Editing a nanobody against a PqqD family chaperone

An asparagine stands at the centre of this site, in a short loop between a strand and a helix. It belongs to the target, a lasso peptide biosynthesis PqqD family chaperone from Micromonospora ureilytica. All structures are predicted, and every binding verdict is computed from them rather than measured.

Target sequence: MTLSLRRDVVLNEVDDGLVLLDERTGRYWHLNGTAEQMLRELLAGHSPAETAHRLTAVPANDAPVDDEFRNRVTADVQAFVDGLVRAKLVTT

Starting nanobody: QVQLQESGGGLVQPGGSLRLSCAASGFTFSNYDMRWYRQAPGEEREFVAFISLYGFNTNYADSVKGRFTISRDNGKNTLYLQMNSLKPEDTAVYFCVASGLFDPPSWGQGTQVTVSS

Backbone model:
Amino acid sequence: MTLSLRRDVVLNEVDDGLVLLDERTGRYWHLNGTAEQMLRELLAGHSPAETAHRLTAVPANDAPVDDEFRNRVTADVQAFVDGLVRAKLVTT
Amino acid sequence: QVQLQESGGGLVQPGGSLRLSCAASGFTFSNYDMRWYRQAPGEEREFVAFISLYGFNTNYADSVKGRFTISRDNGKNTLYLQMNSLKPEDTAVYFCVASGLFDPPSWGQGTQVTVSS
Repeated sequence: MTLSLRRDVVLNEVDDGLVLLDERTGRYWHLNGTAEQMLRELLAGHSPAETAHRLTAVPANDAPVDDEFRNRVTADVQAFVDGLVRAKLVTT
Repeated sequence: QVQLQESGGGLVQPGGSLRLSCAASGFTFSNYDMRWYRQAPGEEREFVAFISLYGFNTNYADSVKGRFTISRDNGKNTLYLQMNSLKPEDTAVYFCVASGLFDPPSWGQGTQVTVSS
């Protein structure tokens, strides 16, 4: 899946995440830091599963993240994409 | 409705330690990124520490790296800040800040930390 911002959507970095502004409608969304990371990974071409892996990466001497939890995070990333599409912020 | 209540502040000598807590209610804590900010009198609010909703990404202001540790306990709906090797310049009101994926940040009322002999 290749995800792109719609051409009228602009990004502004803020201290606690990202603001997406749709310049056609004037609507805006605050994305927290985790949502910002999801968006940046997806725009870079990573799949939802690859994005979930990056969101749950741990230092080598920490306990590994189990597959059930990572599958939950993958589903969260997929739901995030669906939300962006529904809000007409991105194209696939 | 997001509610955040900080505690654990107080007066401590230089070199001492404090552990701040932030009790969260009115939202699903595990779905929120959490931050600590601080504000000294006459200064702008300053970022201190960040922990993601999944708990795996943390970040710190350069001024506190190696001395402060952010953590969260989703079972207790509580955010923590362990502050070690405290300095007079750490004196400030410390704020707990929560944000969901699509939500603007919500702020607690703050807890005072004073580092003085």

Numbering runs sequentially along each chain, not by an antibody scheme. The binder's CDR3 hydrogen-bonds to that asparagine, target Asn32, while CDR2 lies against the target's helices. Each mutant is made from the incumbent, the best design so far.

In the mutant with glutamate in place of Leu101, predicted recognition of the target is far poorer. This CDR3 leucine rests against target Thr34 and Ala35, and its backbone pairs with that of Asn32. The mutant has no reliable pose, plausibly because a charge is costly to bury on this largely nonpolar surface.

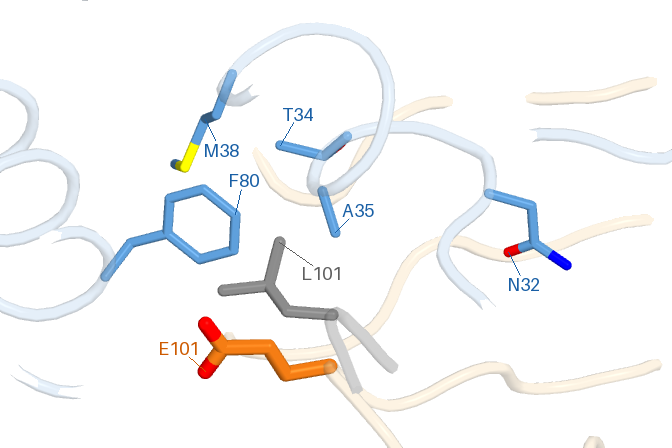
Glutamate in place of Leu101 near target Asn32, Thr34 and Ala35, with the old side chain gray, the new one orange and target residues blue. In every panel, a dashed line is a polar contact in that particular model; the text counts only contacts that most of the models share.

If CDR2 takes tryptophan in place of Tyr54 and asparagine in place of Phe56, the binder is predicted to bind more strongly. Like the tyrosine, Trp54 lies among target Thr34, Met38, Leu55, Phe69 and Val73 and hydrogen-bonds to Asp76. Its larger ring may fill the space better. Asn56 trades the phenylalanine's packing for a hydrogen bond to the target's Leu55 backbone. Elsewhere, binder Ser30 gains a backbone bond to target Arg72, and binder Asn57 loses its bond to Gln37. The edits share the credit, and this mutant becomes the incumbent.

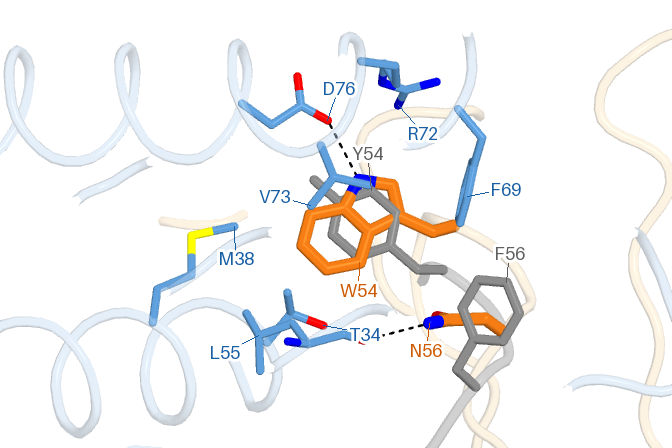
Tryptophan in place of Tyr54 and asparagine in place of Phe56, with target Met38, Leu55, Phe69 and Asp76.

Looking at valine in place of Leu101, the computed verdict is favorable. The backbone bond to target Asn32 stays, while side-chain contact shifts from Thr34, Ala35 and Met38 to Met38 and Phe80. Nonpolar contact reaching Phe80 may account for the gain. Val101 is carried forward.

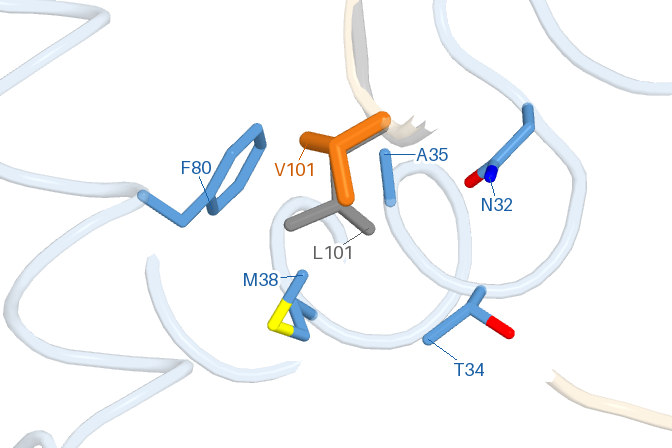
Valine in place of Leu101, with target Asn32, Met38 and Phe80.

Lysine in place of Leu53, with phenylalanine in place of Val101, is likely a large setback. Lys53 leaves target Thr34 for a salt bridge with Asp76. Phe101 touches more of the helix but lacks the backbone pairing with Asn32, and CDR1 loses bonds to target Arg72 and Gly33. The new salt bridge seems not to repay those losses, though neither edit can be blamed alone.

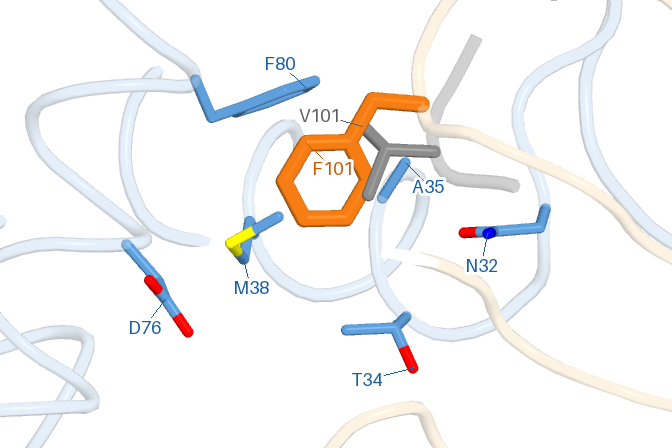
Phenylalanine in place of Val101, with target Asn32, Thr34, Met38 and Phe80.

Let's talk about glutamine in place of Asp33 and methionine in place of Arg35. The pair badly hurts predicted binding and leaves the pose uncertain. In CDR1, Asp33 hydrogen-bonds to the target's Gly33 and Thr34 backbone and Thr34 side chain, a natural role for a carboxylate at the start of a helix. Arg35 lies against target Asp16. Removing both charges probably weakens these pairings.

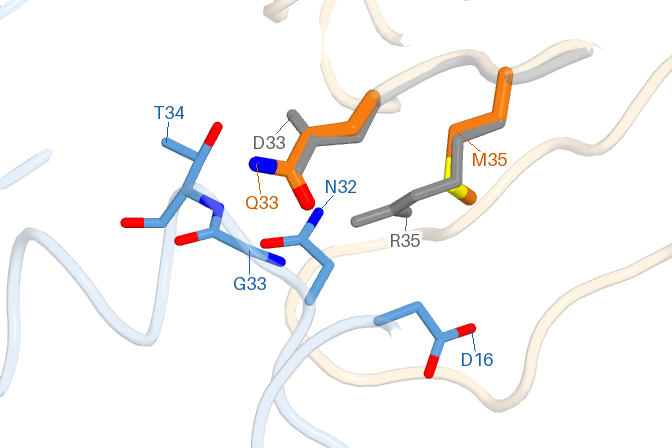
Glutamine in place of Asp33 and methionine in place of Arg35, laid onto the incumbent's pose near target Asp16, Gly33 and Thr34.

With histidine in place of Ser52 and phenylalanine in place of Gly55, modelled recognition is much poorer, and no dependable complex emerges. Ser52 only grazes target Thr34 and Gly55 has no consistent partner, so lost contacts explain little. The rings may crowd or reshape CDR2.

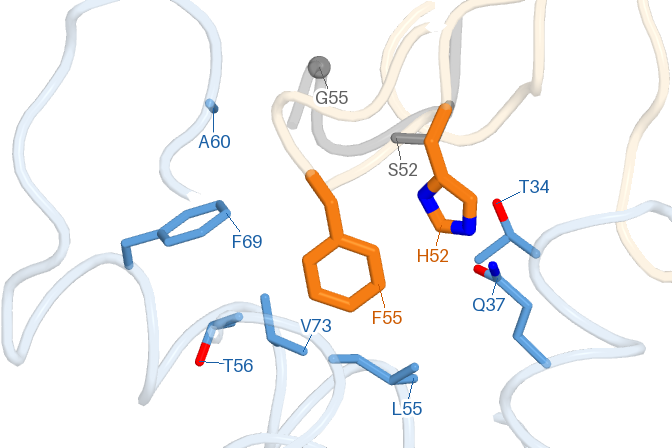
Histidine in place of Ser52 and phenylalanine in place of Gly55, laid onto the incumbent's pose near target Thr34, Leu55 and Phe69.

Given isoleucine in place of Trp54 and tyrosine in place of Asn56, the binder is expected to bind far less strongly. Its placement becomes unreliable. Isoleucine offers neither a broad ring for the target's helices nor a hydrogen-bond donor for Asp76, and tyrosine may be too long to repeat the asparagine's bond to target Leu55.

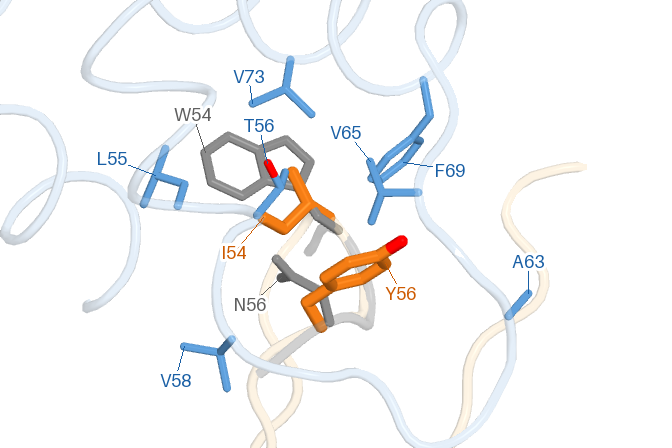
Isoleucine in place of Trp54 and tyrosine in place of Asn56, with target Leu55, Phe69 and Val73.

For tyrosines in place of both Ser99 and Gly100, the computed verdict is strongly unfavorable. Both original residues bond to target Asn32 through their backbones. Tyr99 keeps its bond and adds one to Asp16, but Tyr100 only brushes Asn32. Binder Asp103 and Pro104 also let go of target His30, suggesting that the added bulk displaces CDR3.

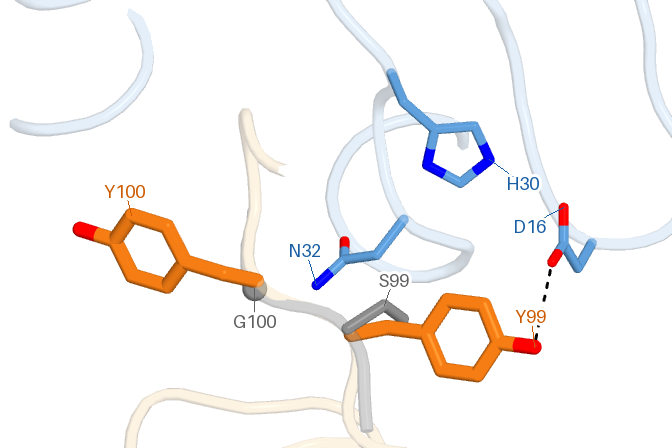
Tyrosines in place of Ser99 and Gly100, with target Asp16, His30 and Asn32.

Serine in place of Pro104, with leucine in place of Pro105, is likely a major setback. Both prolines lean on target His30, and Pro105 also meets Asp16. Leu105 keeps only Asp16, while Ser104 hardly reaches His30. Losing two rigid residues may also loosen the loop.

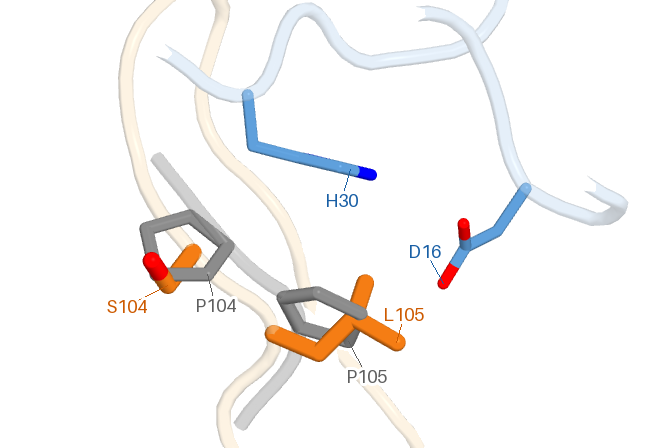
Serine in place of Pro104 and leucine in place of Pro105, with target Asp16 and His30.

Consider asparagine in place of Asp33 and glutamate in place of Asp103. Together they sharply hurt predicted binding, leaving no trustworthy pose. Asp103 pairs with target His30 through its backbone, which glutamate could in principle do too. Suspicion therefore falls on the lost charge beside target Gly33 and Thr34, though that edit is not isolated.

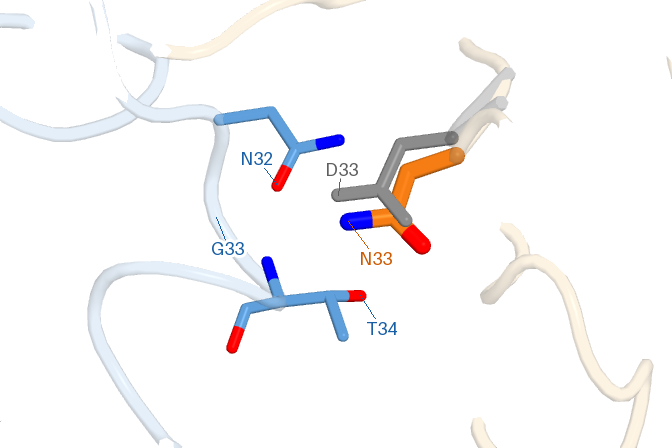
Asparagine in place of Asp33, laid onto the incumbent's pose near target Asn32, Gly33 and Thr34.

In the mutant with leucine in place of Trp54 and tryptophan in place of Phe102, predicted recognition is far poorer, with no settled binding position. Leucine cannot supply the ring or the bond to target Asp76. Phe102 sits among target Leu31, Phe80, Gly83 and Leu84, a nonpolar patch that tryptophan may overfill.

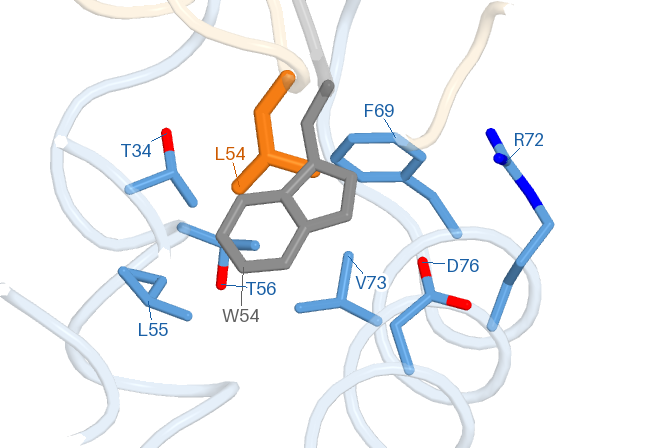
Leucine in place of Trp54, with target Leu55, Phe69, Val73 and Asp76.

If the binder takes phenylalanine in place of Val101 and glycine in place of Asp103, it is predicted to bind more strongly. Phe101 keeps the backbone pairing with target Asn32 and adds Thr34, Ala35 and Asp76 to the valine's Met38 and Phe80. Gly103 adds another backbone bond to target His30, although binder Pro104 loses touch there. Both edits enter the incumbent. Since Phe101 is accommodated here, Lys53 looks the likelier cause of the earlier setback.

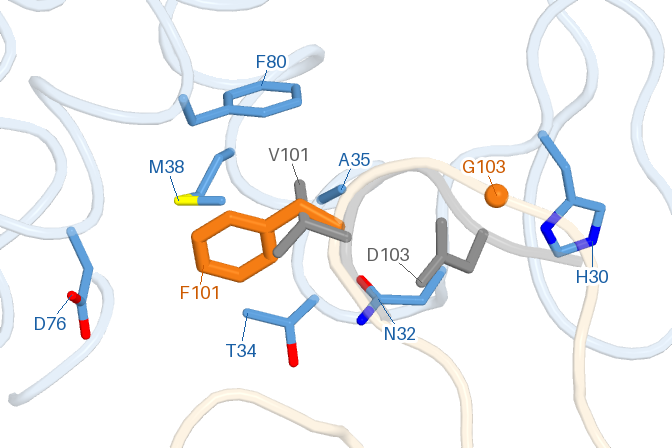
Phenylalanine in place of Val101 and glycine in place of Asp103, with target His30, Asn32, Met38 and Phe80.

Looking at tyrosine in place of Leu53 and proline in place of Asn56, the computed verdict is very unfavorable, and the pose is unresolved. Leu53 rests on target Thr34, where a ring may fit poorly. Proline has no donor to replace the asparagine's bond to target Leu55 and may bend CDR2.

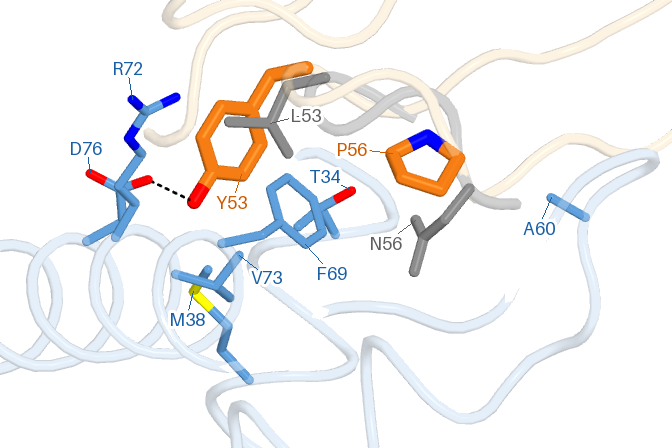
Tyrosine in place of Leu53 and proline in place of Asn56, with target Thr34, Phe69 and Asp76.

Tyrosine in place of Phe102, with histidine in place of Pro105, is likely a large setback. Tyr102 keeps the old neighbours, reaches target Trp29 and hydrogen-bonds to the Phe80 backbone. His105 keeps its neighbours too and bonds to target Asp16. These contacts do not explain the drop, though burying a hydroxyl or losing proline's rigidity could.

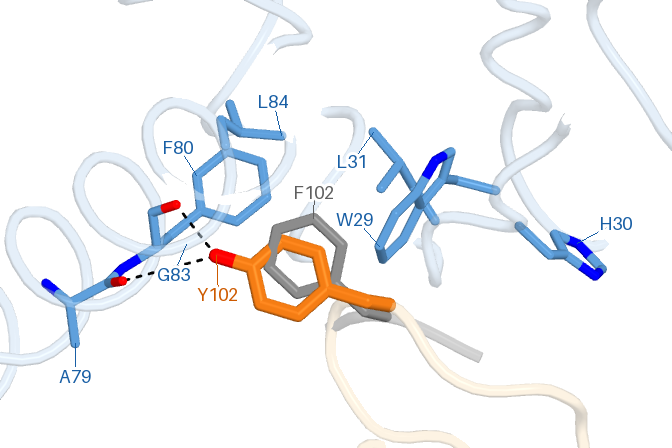
Tyrosine in place of Phe102, with target Trp29, Leu31, Phe80 and Leu84.

Let's talk about leucine in place of Gly103. It hurts predicted binding. The main backbone pairing with target His30 survives and binder Pro104 regains contact, but the glycine's additional bond disappears. Glycine probably permits a backbone shape that suits this strand.

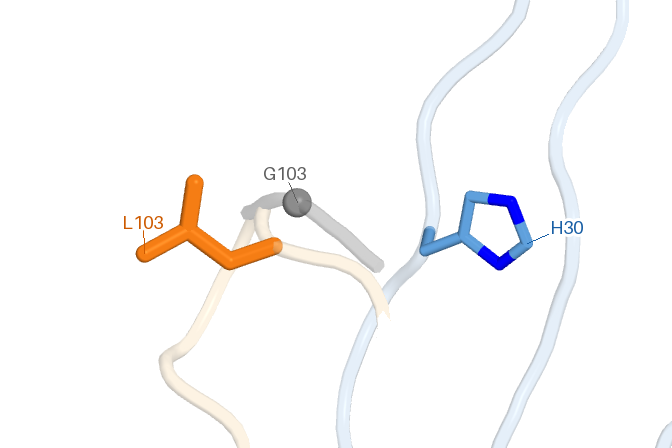
Leucine in place of Gly103, with target His30.

With glutamine in place of Phe50, modelled recognition is essentially intact. This CDR2 phenylalanine only skims target Thr34 and the glutamine makes no lasting contact, so the position appears peripheral. The incumbent stays.

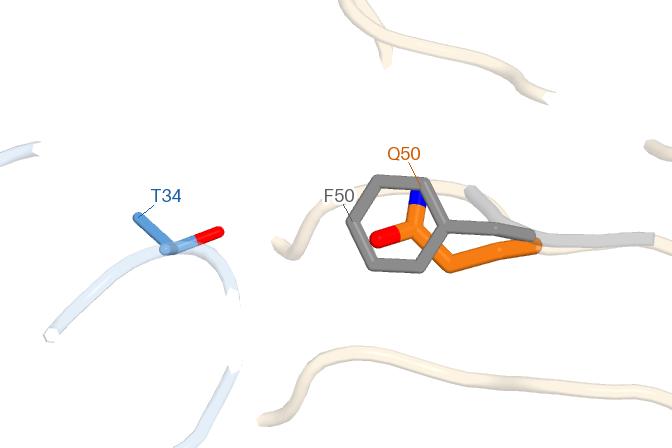
Glutamine in place of Phe50, with target Thr34.

Edited to carry lysine in place of Asp33 and isoleucine in place of Phe102, the binder is expected to bind much less strongly. No credible pose results. Lysine cannot accept hydrogen bonds from the target's Gly33 and Thr34 backbone, and isoleucine may underfill the patch around Leu31 and Phe80. Either could be responsible.

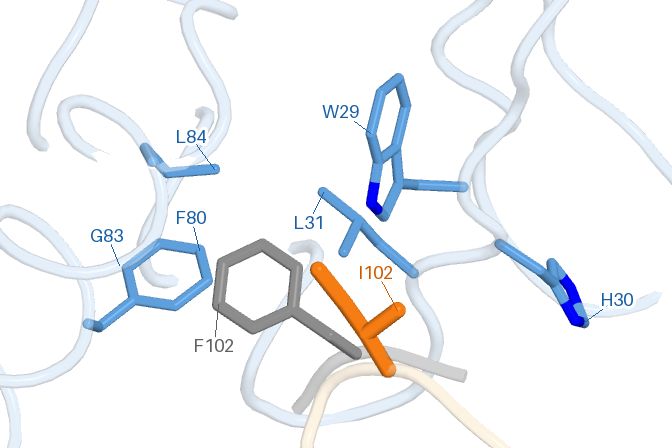
Isoleucine in place of Phe102, with target Leu31, Phe80, Gly83 and Leu84.

For lysine in place of Arg35 and arginine in place of Ser99, the computed verdict is unfavorable. Both new residues form salt bridges with target Asp16, and Arg99 keeps the backbone bond to Asn32. However, binder Asn56 loses target Phe69 and binder Phe101 loses Thr34. Drawing toward Asp16 may cost packing elsewhere.

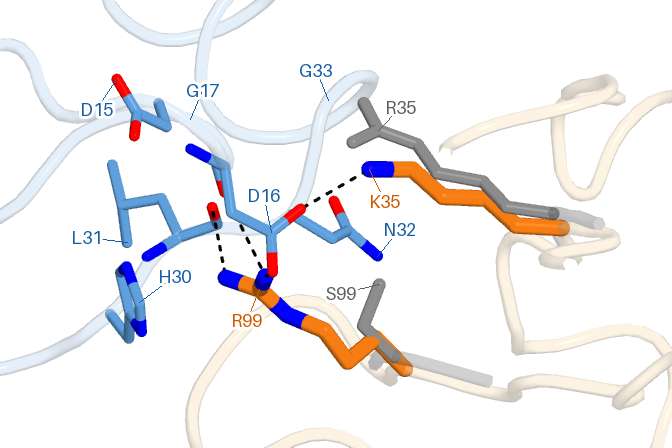
Lysine in place of Arg35 and arginine in place of Ser99, with target Asp16, His30 and Asn32.

The overall best design carries tryptophan in place of Tyr54, asparagine in place of Phe56, phenylalanine in place of Leu101 and glycine in place of Asp103. Its interface is confidently modelled, and its predicted binding is far better than at the start.

Final nanobody: QVQLQESGGGLVQPGGSLRLSCAASGFTFSNYDMRWYRQAPGEEREFVAFISLWGNNTNYADSVKGRFTISRDNGKNTLYLQMNSLKPEDTAVYFCVASGFFGPPSWGQGTQVTVSS

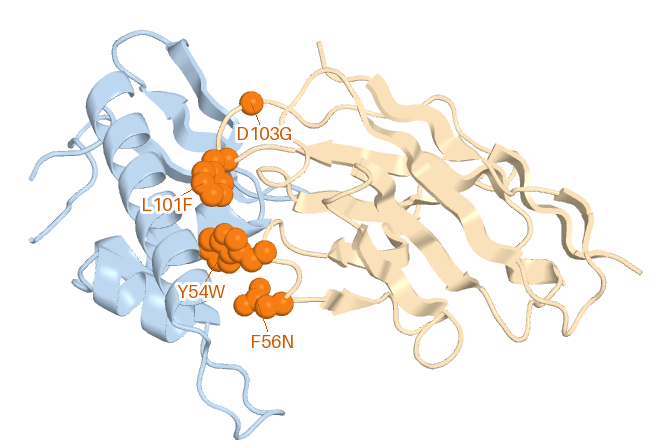
The whole final complex, with the target pale blue, the binder pale orange and side chains that differ from the start as orange spheres.

For this target, the predictions favor a CDR3 whose backbone bonds to Asn32 and His30, with small residues at binder positions 99 and 100, glycine at 103 and prolines at 104 and 105. Binder position 101 suits a nonpolar side chain reaching target Met38 and Phe80, and 102 suits phenylalanine against Leu31 and Leu84. In CDR2, they favor an aromatic hydrogen-bond donor at 54 for the helices and target Asp76, flanked by Leu53 and Asn56. In CDR1, they favor Asp33 at the start of the target helix and Arg35 beside target Asp16.

The predictions discourage an acid at binder position 101, bulk at 52 and 55, replacing Asp33, and salt bridges gained at the expense of packing or backbone bonds. Most of these preferences come from paired edits, so they are less certain for any single position.